# Side-chain swaps in a minibinder against Boletus edulis lectin

The starting design is a 65-residue minibinder that lays its first strand alongside a strand of its target, a Xylariales protein annotated as Boletus edulis lectin. All structures and outcomes here are computed, and none has been measured.

Target: MSYTVRVRVRHAKADAYFHIAEMAVWHYANGGSWFNSDGVLKLTMGGSGTSGMLRYQNDAGEEPFTVVMGVHNYKPWVHIIPDVPRNETCVVLLPQYYAGGKYSGVPIVPTCTVNNSAQRSLTATFDGTEGRDYKLDIFIG

Starting design: VDGADYPEVWLNNPDSDSDDEEDRWLPFKARLNDGEIEYFDPDSGEPLSPEQVRYVEDVLRRTYQ

Modelled complex:
């Protein structure tokens, strides 16, 4: 059973612009992919247990954070890691959400808000669903 | 090690000057094995050559320095 997440990013301030430095998909169950067409970033997931991760940083390569998203038991979930160490890529981070990893116990909830060490608010919220087609809004304060 | 248990990754490629968005990403599959990252071709599943690995790791270093 497949799921789609359409991702939109909004910036509150013009003093910093964040871009995606790395995208990843956990292929455990039925695979998945990131796809960008016509300015719309989409994650496809082949079923429960698959997830996607985006790593953002600003133009100076500073304030890195990750957003991970998935669907578990028909519930969308999202989590944010602020202040990600520069040497920890999605290869290291994404598996930690599975089987005994550091983040395997994070709540299955459709929104996550954190502040980074620069006091910038980072929010990721699922903004409704149409069947298995989900919308995720990422707000960079 | 189970091939179904590792992520596929798209790394933003600073050396790309293409106008096409999809050409700006450097794709690979990877897994952490015994403290080291192993890299694989995302289509064939074969290990990347040593030269390709050095390039991927150089891009990672430049991006996350």

The binder's Glu8, Trp10 and Asn12 pair through their backbones with the target's Val25, Met23 and Ala21. Its other strands reach target Ile20 and Val91, while its helix lies by target Glu22 and Thr89. Each step swaps binder residues in the parent sequence, the best design so far.

## Leu60 to Tyr

Leu60, on the helix, packs against target Thr89. Applied to the parent sequence, Tyr is predicted to favor binding strongly, and it is carried forward. It keeps Thr89 and both packs and hydrogen-bonds with target Glu22, although binder Tyr64 loses its packing there. A hydroxyl that can partner a carboxylate probably explains the gain.

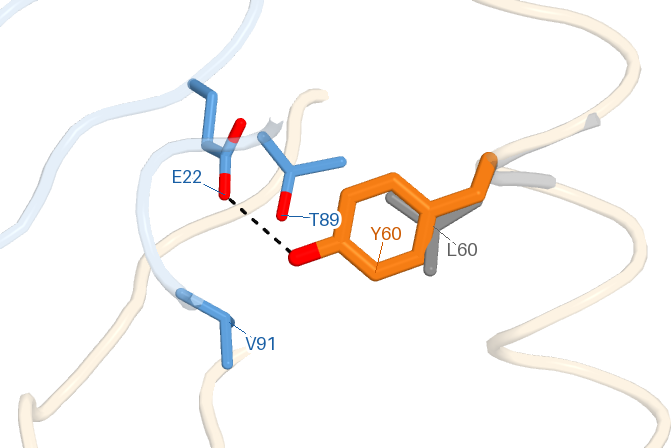
Leu60 to Tyr near target Glu22 and Thr89, with the old side chain gray, the new one orange and target residues blue. Here and below, any dashes link polar atoms that lie close in one sampled model; the text follows the consensus of the predictions, so the two can differ.

## Glu22 to Gln

The binder's own Glu22, in a loop, has no lasting target contact. Gln likely makes the binder neither tighter nor looser in the model, so the parent stays. The neutral amide only grazes target Phe35 and Asn36.

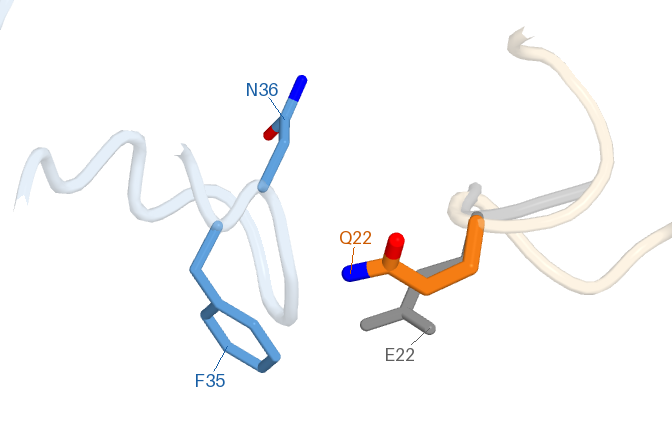
Binder Glu22 to Gln beside target Phe35 and Asn36.

## Glu8 to Met

Glu8 pairs with the backbone of target Val25. Met leaves the predicted hold about as it was and is not kept. The pairing, which needs no particular side chain, survives, and added packing on Val25 apparently matters little.

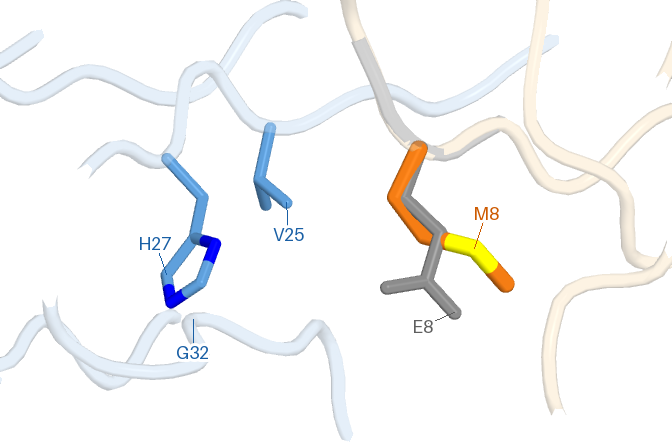
Glu8 to Met near target Val25, His27 and Gly32.

## Trp10 to Val, Tyr64 to Ser, Gln65 to Glu

Trp10 covers target Met23, Ala24, Val25, Ser33 and Trp34. Helical Tyr64 packs on target Ala21, Arg55 and Thr89 and bonds to Glu22 and Arg86, which terminal Gln65 also bonds. This variant is predicted to bind far less tightly and is dropped. Val10 retains only Met23, Ser64 only its backbone bond to Arg86, and Glu65 hardly reaches Arg86. Removing large rings plausibly uncovers too much surface.

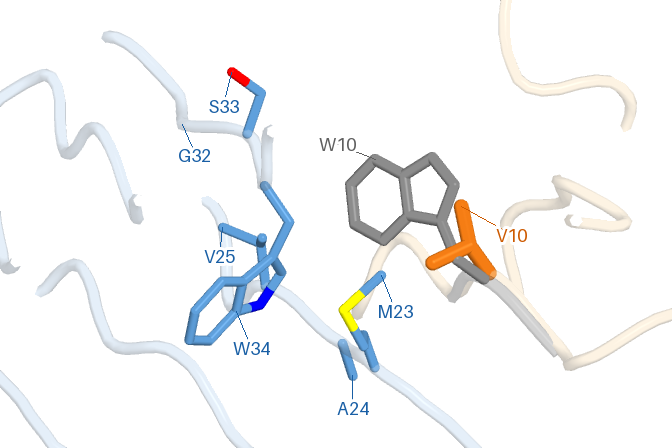
Trp10 to Val against target Met23, Val25 and Trp34.

## Trp25 to Phe, Glu57 to Gln

Trp25, on the second strand, rests on target Ile20 and Met23, while helical Glu57 has no stable contact. Once both swaps are made, the computed interaction is preserved, and the parent stands. The smaller ring seems sufficient for the same hydrophobic partners, and Gln57 stays clear. Binder Asn12 gains a bond to target Ile20, and Thr63 gains packing on target Ala21, without evident benefit.

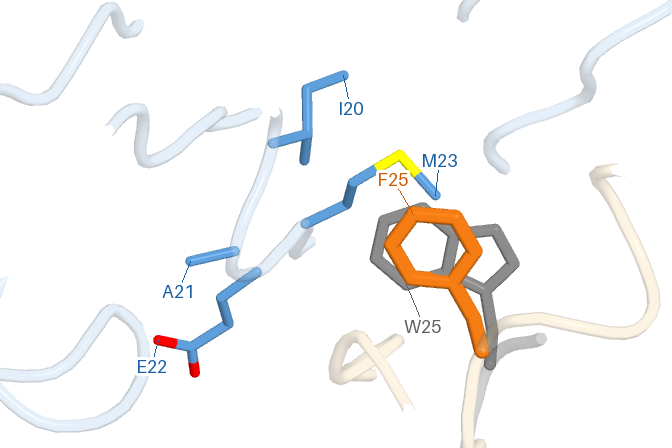
Trp25 to Phe beside target Ile20 and Met23.

## Glu8 to Asn, Glu22 to Gln, Trp25 to Phe

Glu8 pairs with target Val25, binder Glu22 is free, and Trp25 contacts target Ile20 and Met23. Per the model, binding moves upward, and all three swaps enter the parent sequence. Asn8 and Phe25 keep those contacts, and the previous step's extra ones return. Gln22 now bonds to the backbone of target Trp34 and Asn36, and binder Asp20 to target Ser37. The docked loop may help, but Gln22 alone did not, so no single swap earns the credit.

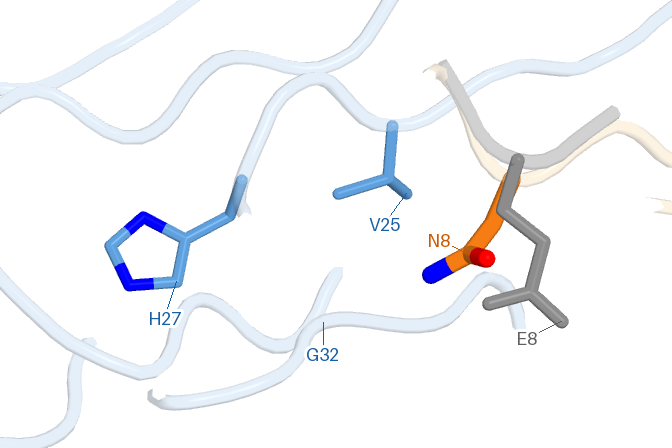
Glu8 to Asn near target Val25, His27 and Gly32.

## Val9 to Arg, Tyr60 to Asn

Val9, on the first strand, and Tyr60 both pack on target Glu22, and Tyr60 also bonds to it. The pair is predicted to disfavor binding sharply and is discarded. No reliable complex emerges. Arg may be too long for the site, or Asn too short to replace Tyr.

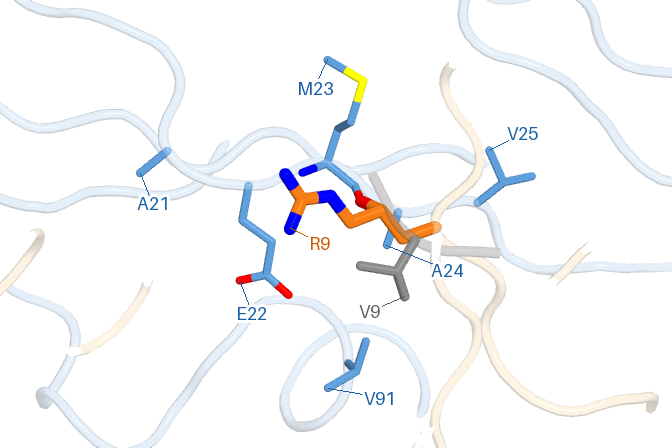
Val9 to Arg near target Glu22, Ala24 and Val91.

## Ala30 to His

Ala30, on the second strand, sits against target Val91. His likely makes the modelled binder far looser, so Ala stays. The variant cannot be placed with confidence, suggesting that a polar ring does not fit where a methyl group did.

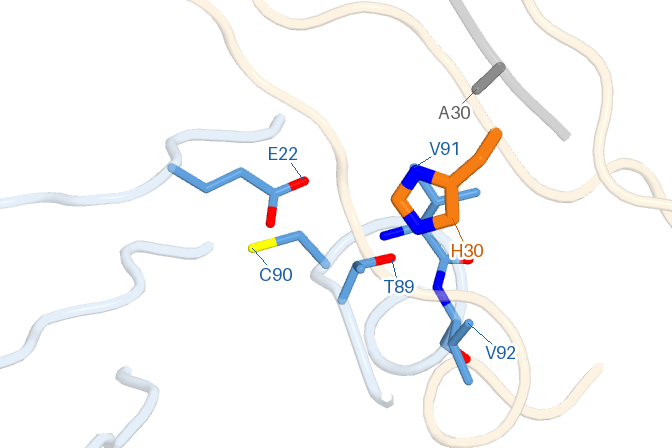
Ala30 to His, overlaid on the parent's pose, near target Thr89 and Val91.

## Leu11 to Gln, Leu32 to Glu

Leu11, on the first strand, packs on target Glu22, and Leu32, on the second, brushes target Val91 and Val92. The swaps leave the predicted hold much looser and are set aside. The binding pose becomes uncertain. Polar replacements may disturb the interface or the binder's own packing.

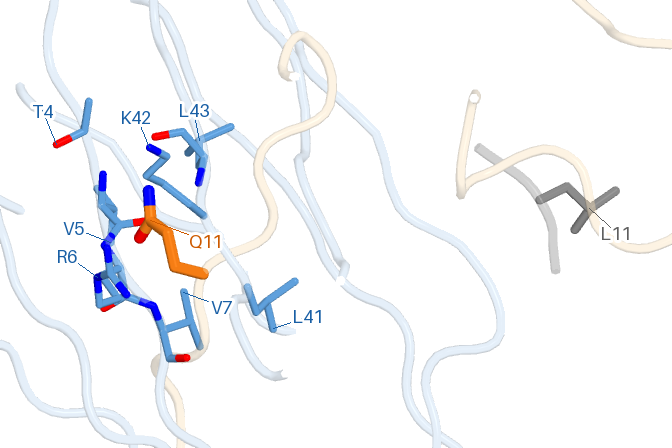
Leu11 to Gln, overlaid on the parent's pose, with target Arg6, Leu41 and Lys42.

## Asp5 to Ile, Trp10 to Arg, Thr63 to Ser

Asp5 skims target Trp26, Trp10 covers the patch around target Met23, and Thr63 meets target Ala21 and Gln57. This variant is expected to bind much less tightly and is not kept. It has no dependable pose. A charge replacing Trp10 on a largely nonpolar patch is a plausible cause, though not an isolated one.

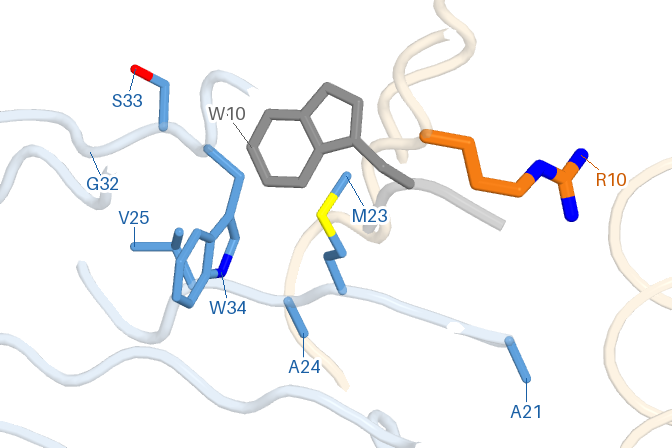
Trp10 to Arg, overlaid on the parent's pose, near target Met23, Val25 and Trp34.

## Pro7 to Ala

Pro7, in the first strand, packs on target Trp26. Once Ala is in place, the predicted interaction is strengthened, and the swap is carried forward. Ala touches the same residue, so contacts do not explain the gain. Proline lacks a backbone NH and restricts strand geometry, so removing it may ease pairing.

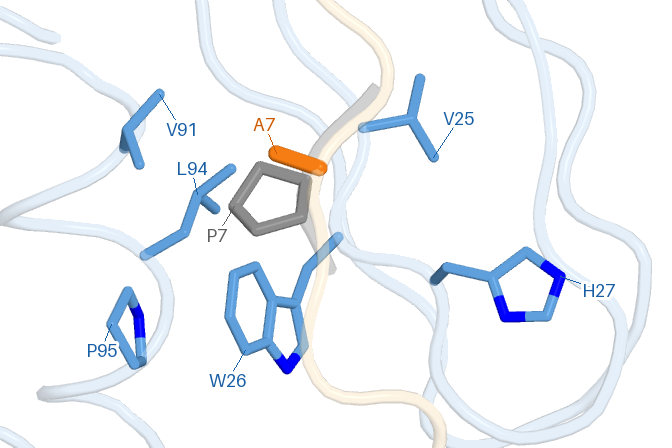
Pro7 to Ala beside target Trp26, Val91 and Pro95.

## Asp5 to Asn, Asn12 to Leu

Asp5 lightly touches target Trp26 and His27, while Asn12 bonds to the backbone of target Ile20 and pairs and packs with Ala21. Modelled binding moves upward, and both swaps join the parent sequence. Leu12 keeps Ala21 but gives up the Ile20 bond. Asn5 packs on Trp26 and pairs with the backbone of His27, perhaps securing that end of the strand.

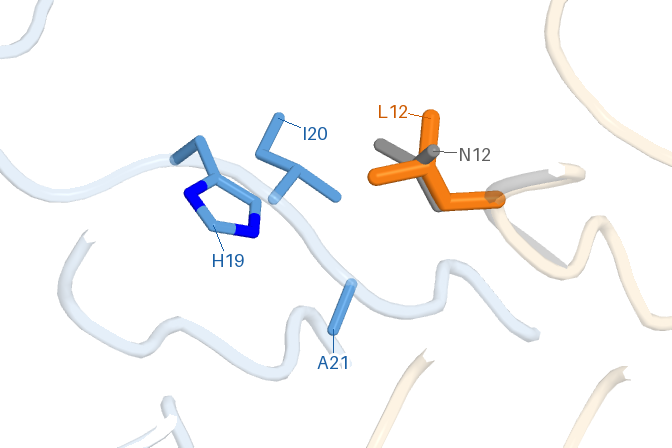
Asn12 to Leu near target His19, Ile20 and Ala21.

## Tyr6 to Gln, Tyr60 to His

Tyr6, in the first strand, pairs and packs with target His27, and Tyr60 engages target Glu22 and Thr89. Together the swaps are predicted to disfavor binding, so the parent stays. Gln6 keeps only the backbone pairing, and His60 only Thr89. Either lost tyrosine contact could be responsible.

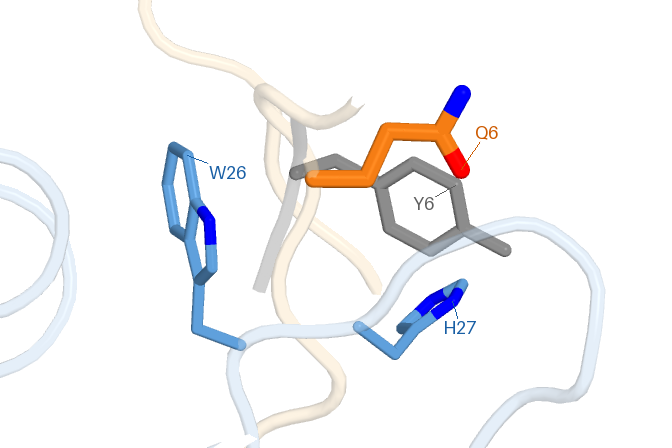
Tyr6 to Gln beside target Trp26 and His27.

## Ala7 to Ile, Trp10 to Phe, Tyr64 to Glu

Ala7 touches target Trp26, Trp10 spans the Met23 patch, and Tyr64 meets target Glu22, Arg55, Arg86 and Thr89. The trio likely makes a looser binder in the model and is dropped. Ile7 adds target Ala24, Val91, Leu94 and Pro95, but Phe10 loses Ala24 and Val25, and Glu64 touches only Arg86. Binder Asn5 also unpairs from target His27, and Thr63 and Gln65 lose contacts. These losses seem to outweigh the added packing.

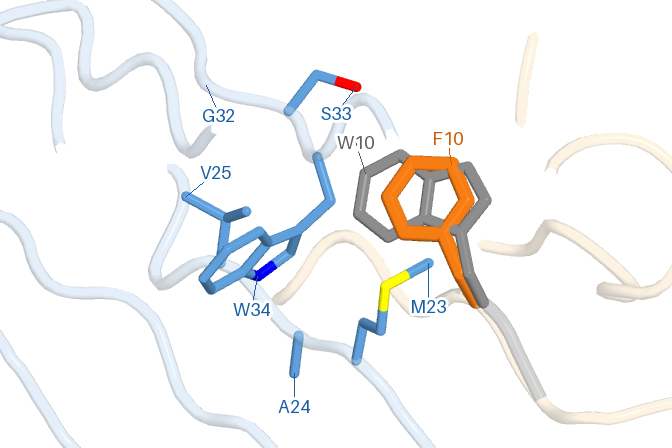
Trp10 to Phe against target Met23, Val25 and Trp34.

## Ala4 to Asp, Thr63 to Ala

Ala4, in the opening loop, grazes target His27 and Tyr28, and Thr63 packs on target Ala21 and bonds through its backbone to Gln57. The swaps leave the computed hold about the same and are not adopted. Asp4 meets target Tyr28 and bonds to the Ala29 backbone. Ala63 keeps Gln57, while binder Tyr64 takes over Ala21, possibly compensating.

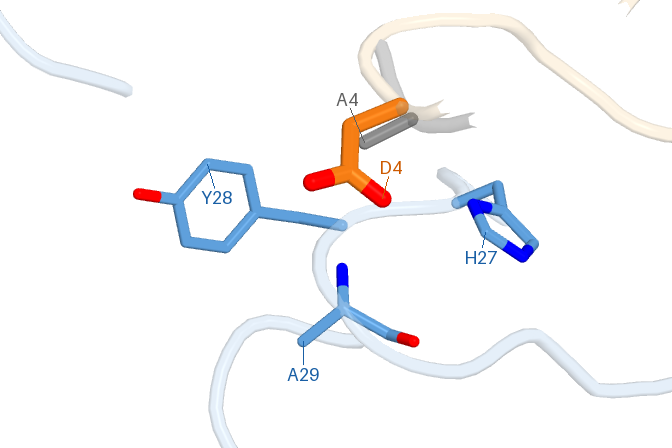
Ala4 to Asp near target His27, Tyr28 and Ala29.

## Ala4 to Phe, Ala7 to Arg

Ala4 lies loosely by target His27 and Tyr28, and Ala7 rests on target Trp26. The variant may well bind less tightly, by prediction, and the parent remains. Phe4 packs on Tyr28, and Arg7 adds target Val91 and Pro95, bonding to the Val91 backbone. As with Ile7, however, binder Asn5 unpairs from His27, so bulk here may displace the strand's end.

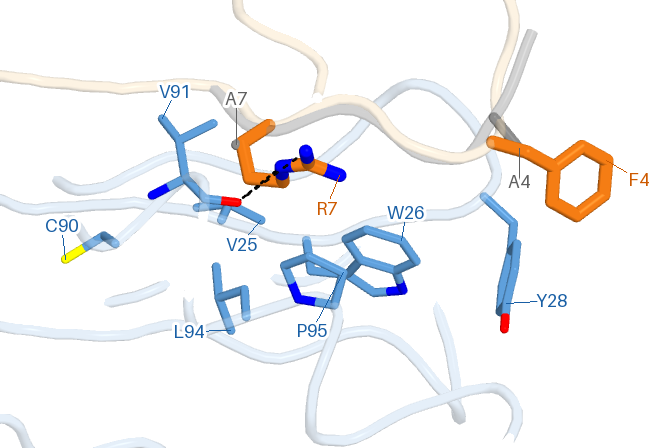
Ala7 to Arg and Ala4 to Phe near target Trp26, Tyr28 and Val91.

## Tyr6 to Met, Leu12 to Gly, Gln22 to Ser

Tyr6 packs on target His27, Leu12 on target Ala21, and Gln22 bonds to target Trp34 and Asn36. Once these swaps are made, the predicted interaction is undermined, and they are discarded. Met6 and Gly12 keep their backbone pairing but lose their packing, a plausible cost. Ser22 lets go of the target, as does binder Asp20.

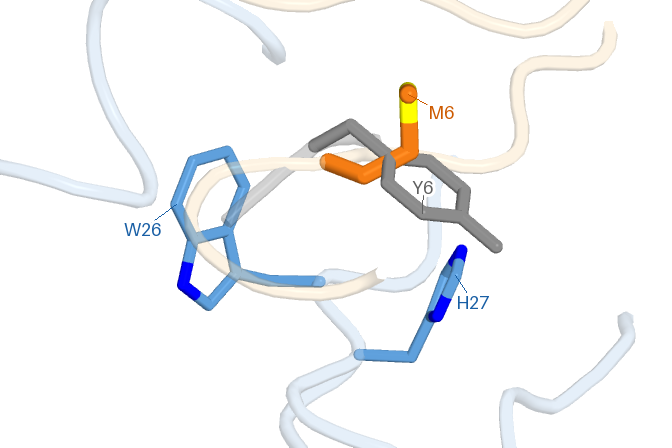
Tyr6 to Met beside target Trp26 and His27.

## Asn8 to His, Leu12 to Phe, Gln22 to Lys

Asn8 bonds to the backbone of target Val25 and Gly32, Leu12 meets target Ala21, and Gln22 holds target Trp34 and Asn36. Per the model, binding moves neither up nor down, so the parent stays. His8 keeps only Val25, Phe12 keeps Ala21, and binder Tyr6 gains a bond to target His27. Binder Asn5 loses its packing, and Lys22 and Asp20 release the target, suggesting that the loop's bonds are dispensable.

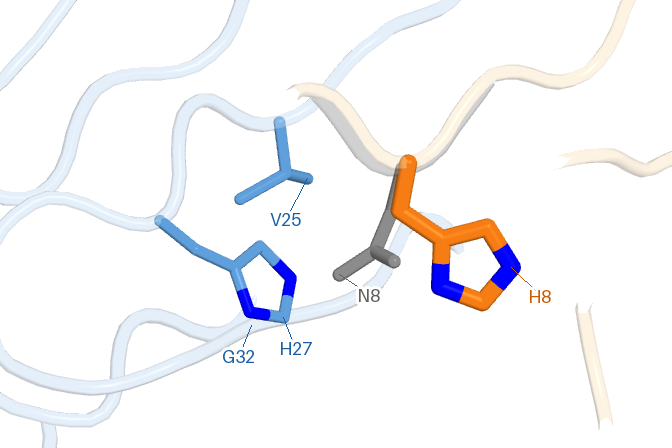
Asn8 to His near target Val25, His27 and Gly32.

## The resulting design and what the target favors

The best design carries Asn5, Ala7, Asn8, Leu12, Gln22, Phe25 and Tyr60, and is predicted to bind far better than the start.

Final design: VDGANYANVWLLNPDSDSDDEQDRFLPFKARLNDGEIEYFDPDSGEPLSPEQVRYVEDVYRRTYQ

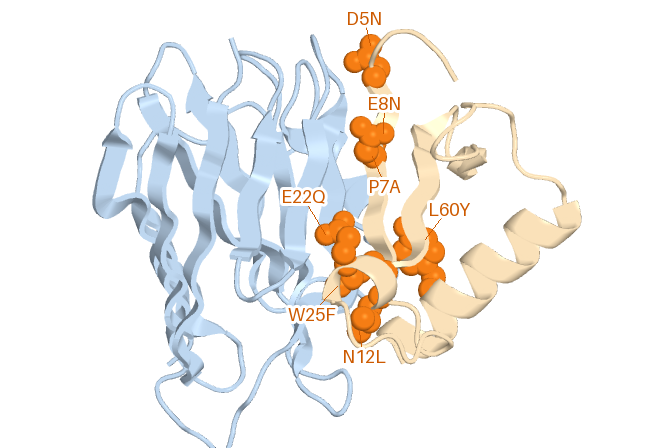
The final complex, with the target pale blue, the binder pale orange and changed side chains as orange spheres.

The predictions favor a binder strand paired along target Ala21 to His27. On it, they favor Trp10 over the Met23 patch, Tyr6 against target His27, a small Ala7, and nonpolar Val9 and Leu11. Asn5 and Leu12 help as a pair, and position 8 tolerates varied side chains. On the helix, Tyr60 and Tyr64 both supply rings and hydrogen bonds to target Glu22. Position 30 should stay small against target Val91, and Phe suffices at 25.

Avoid proline or bulk at 7, smaller replacements for residues 6, 10, 60 and 64, and polar residues at the hydrophobic contacts. Much of this rests on combined swaps, so individual contributions remain uncertain. Extra contacts in the binder's loops do not reliably improve predicted binding.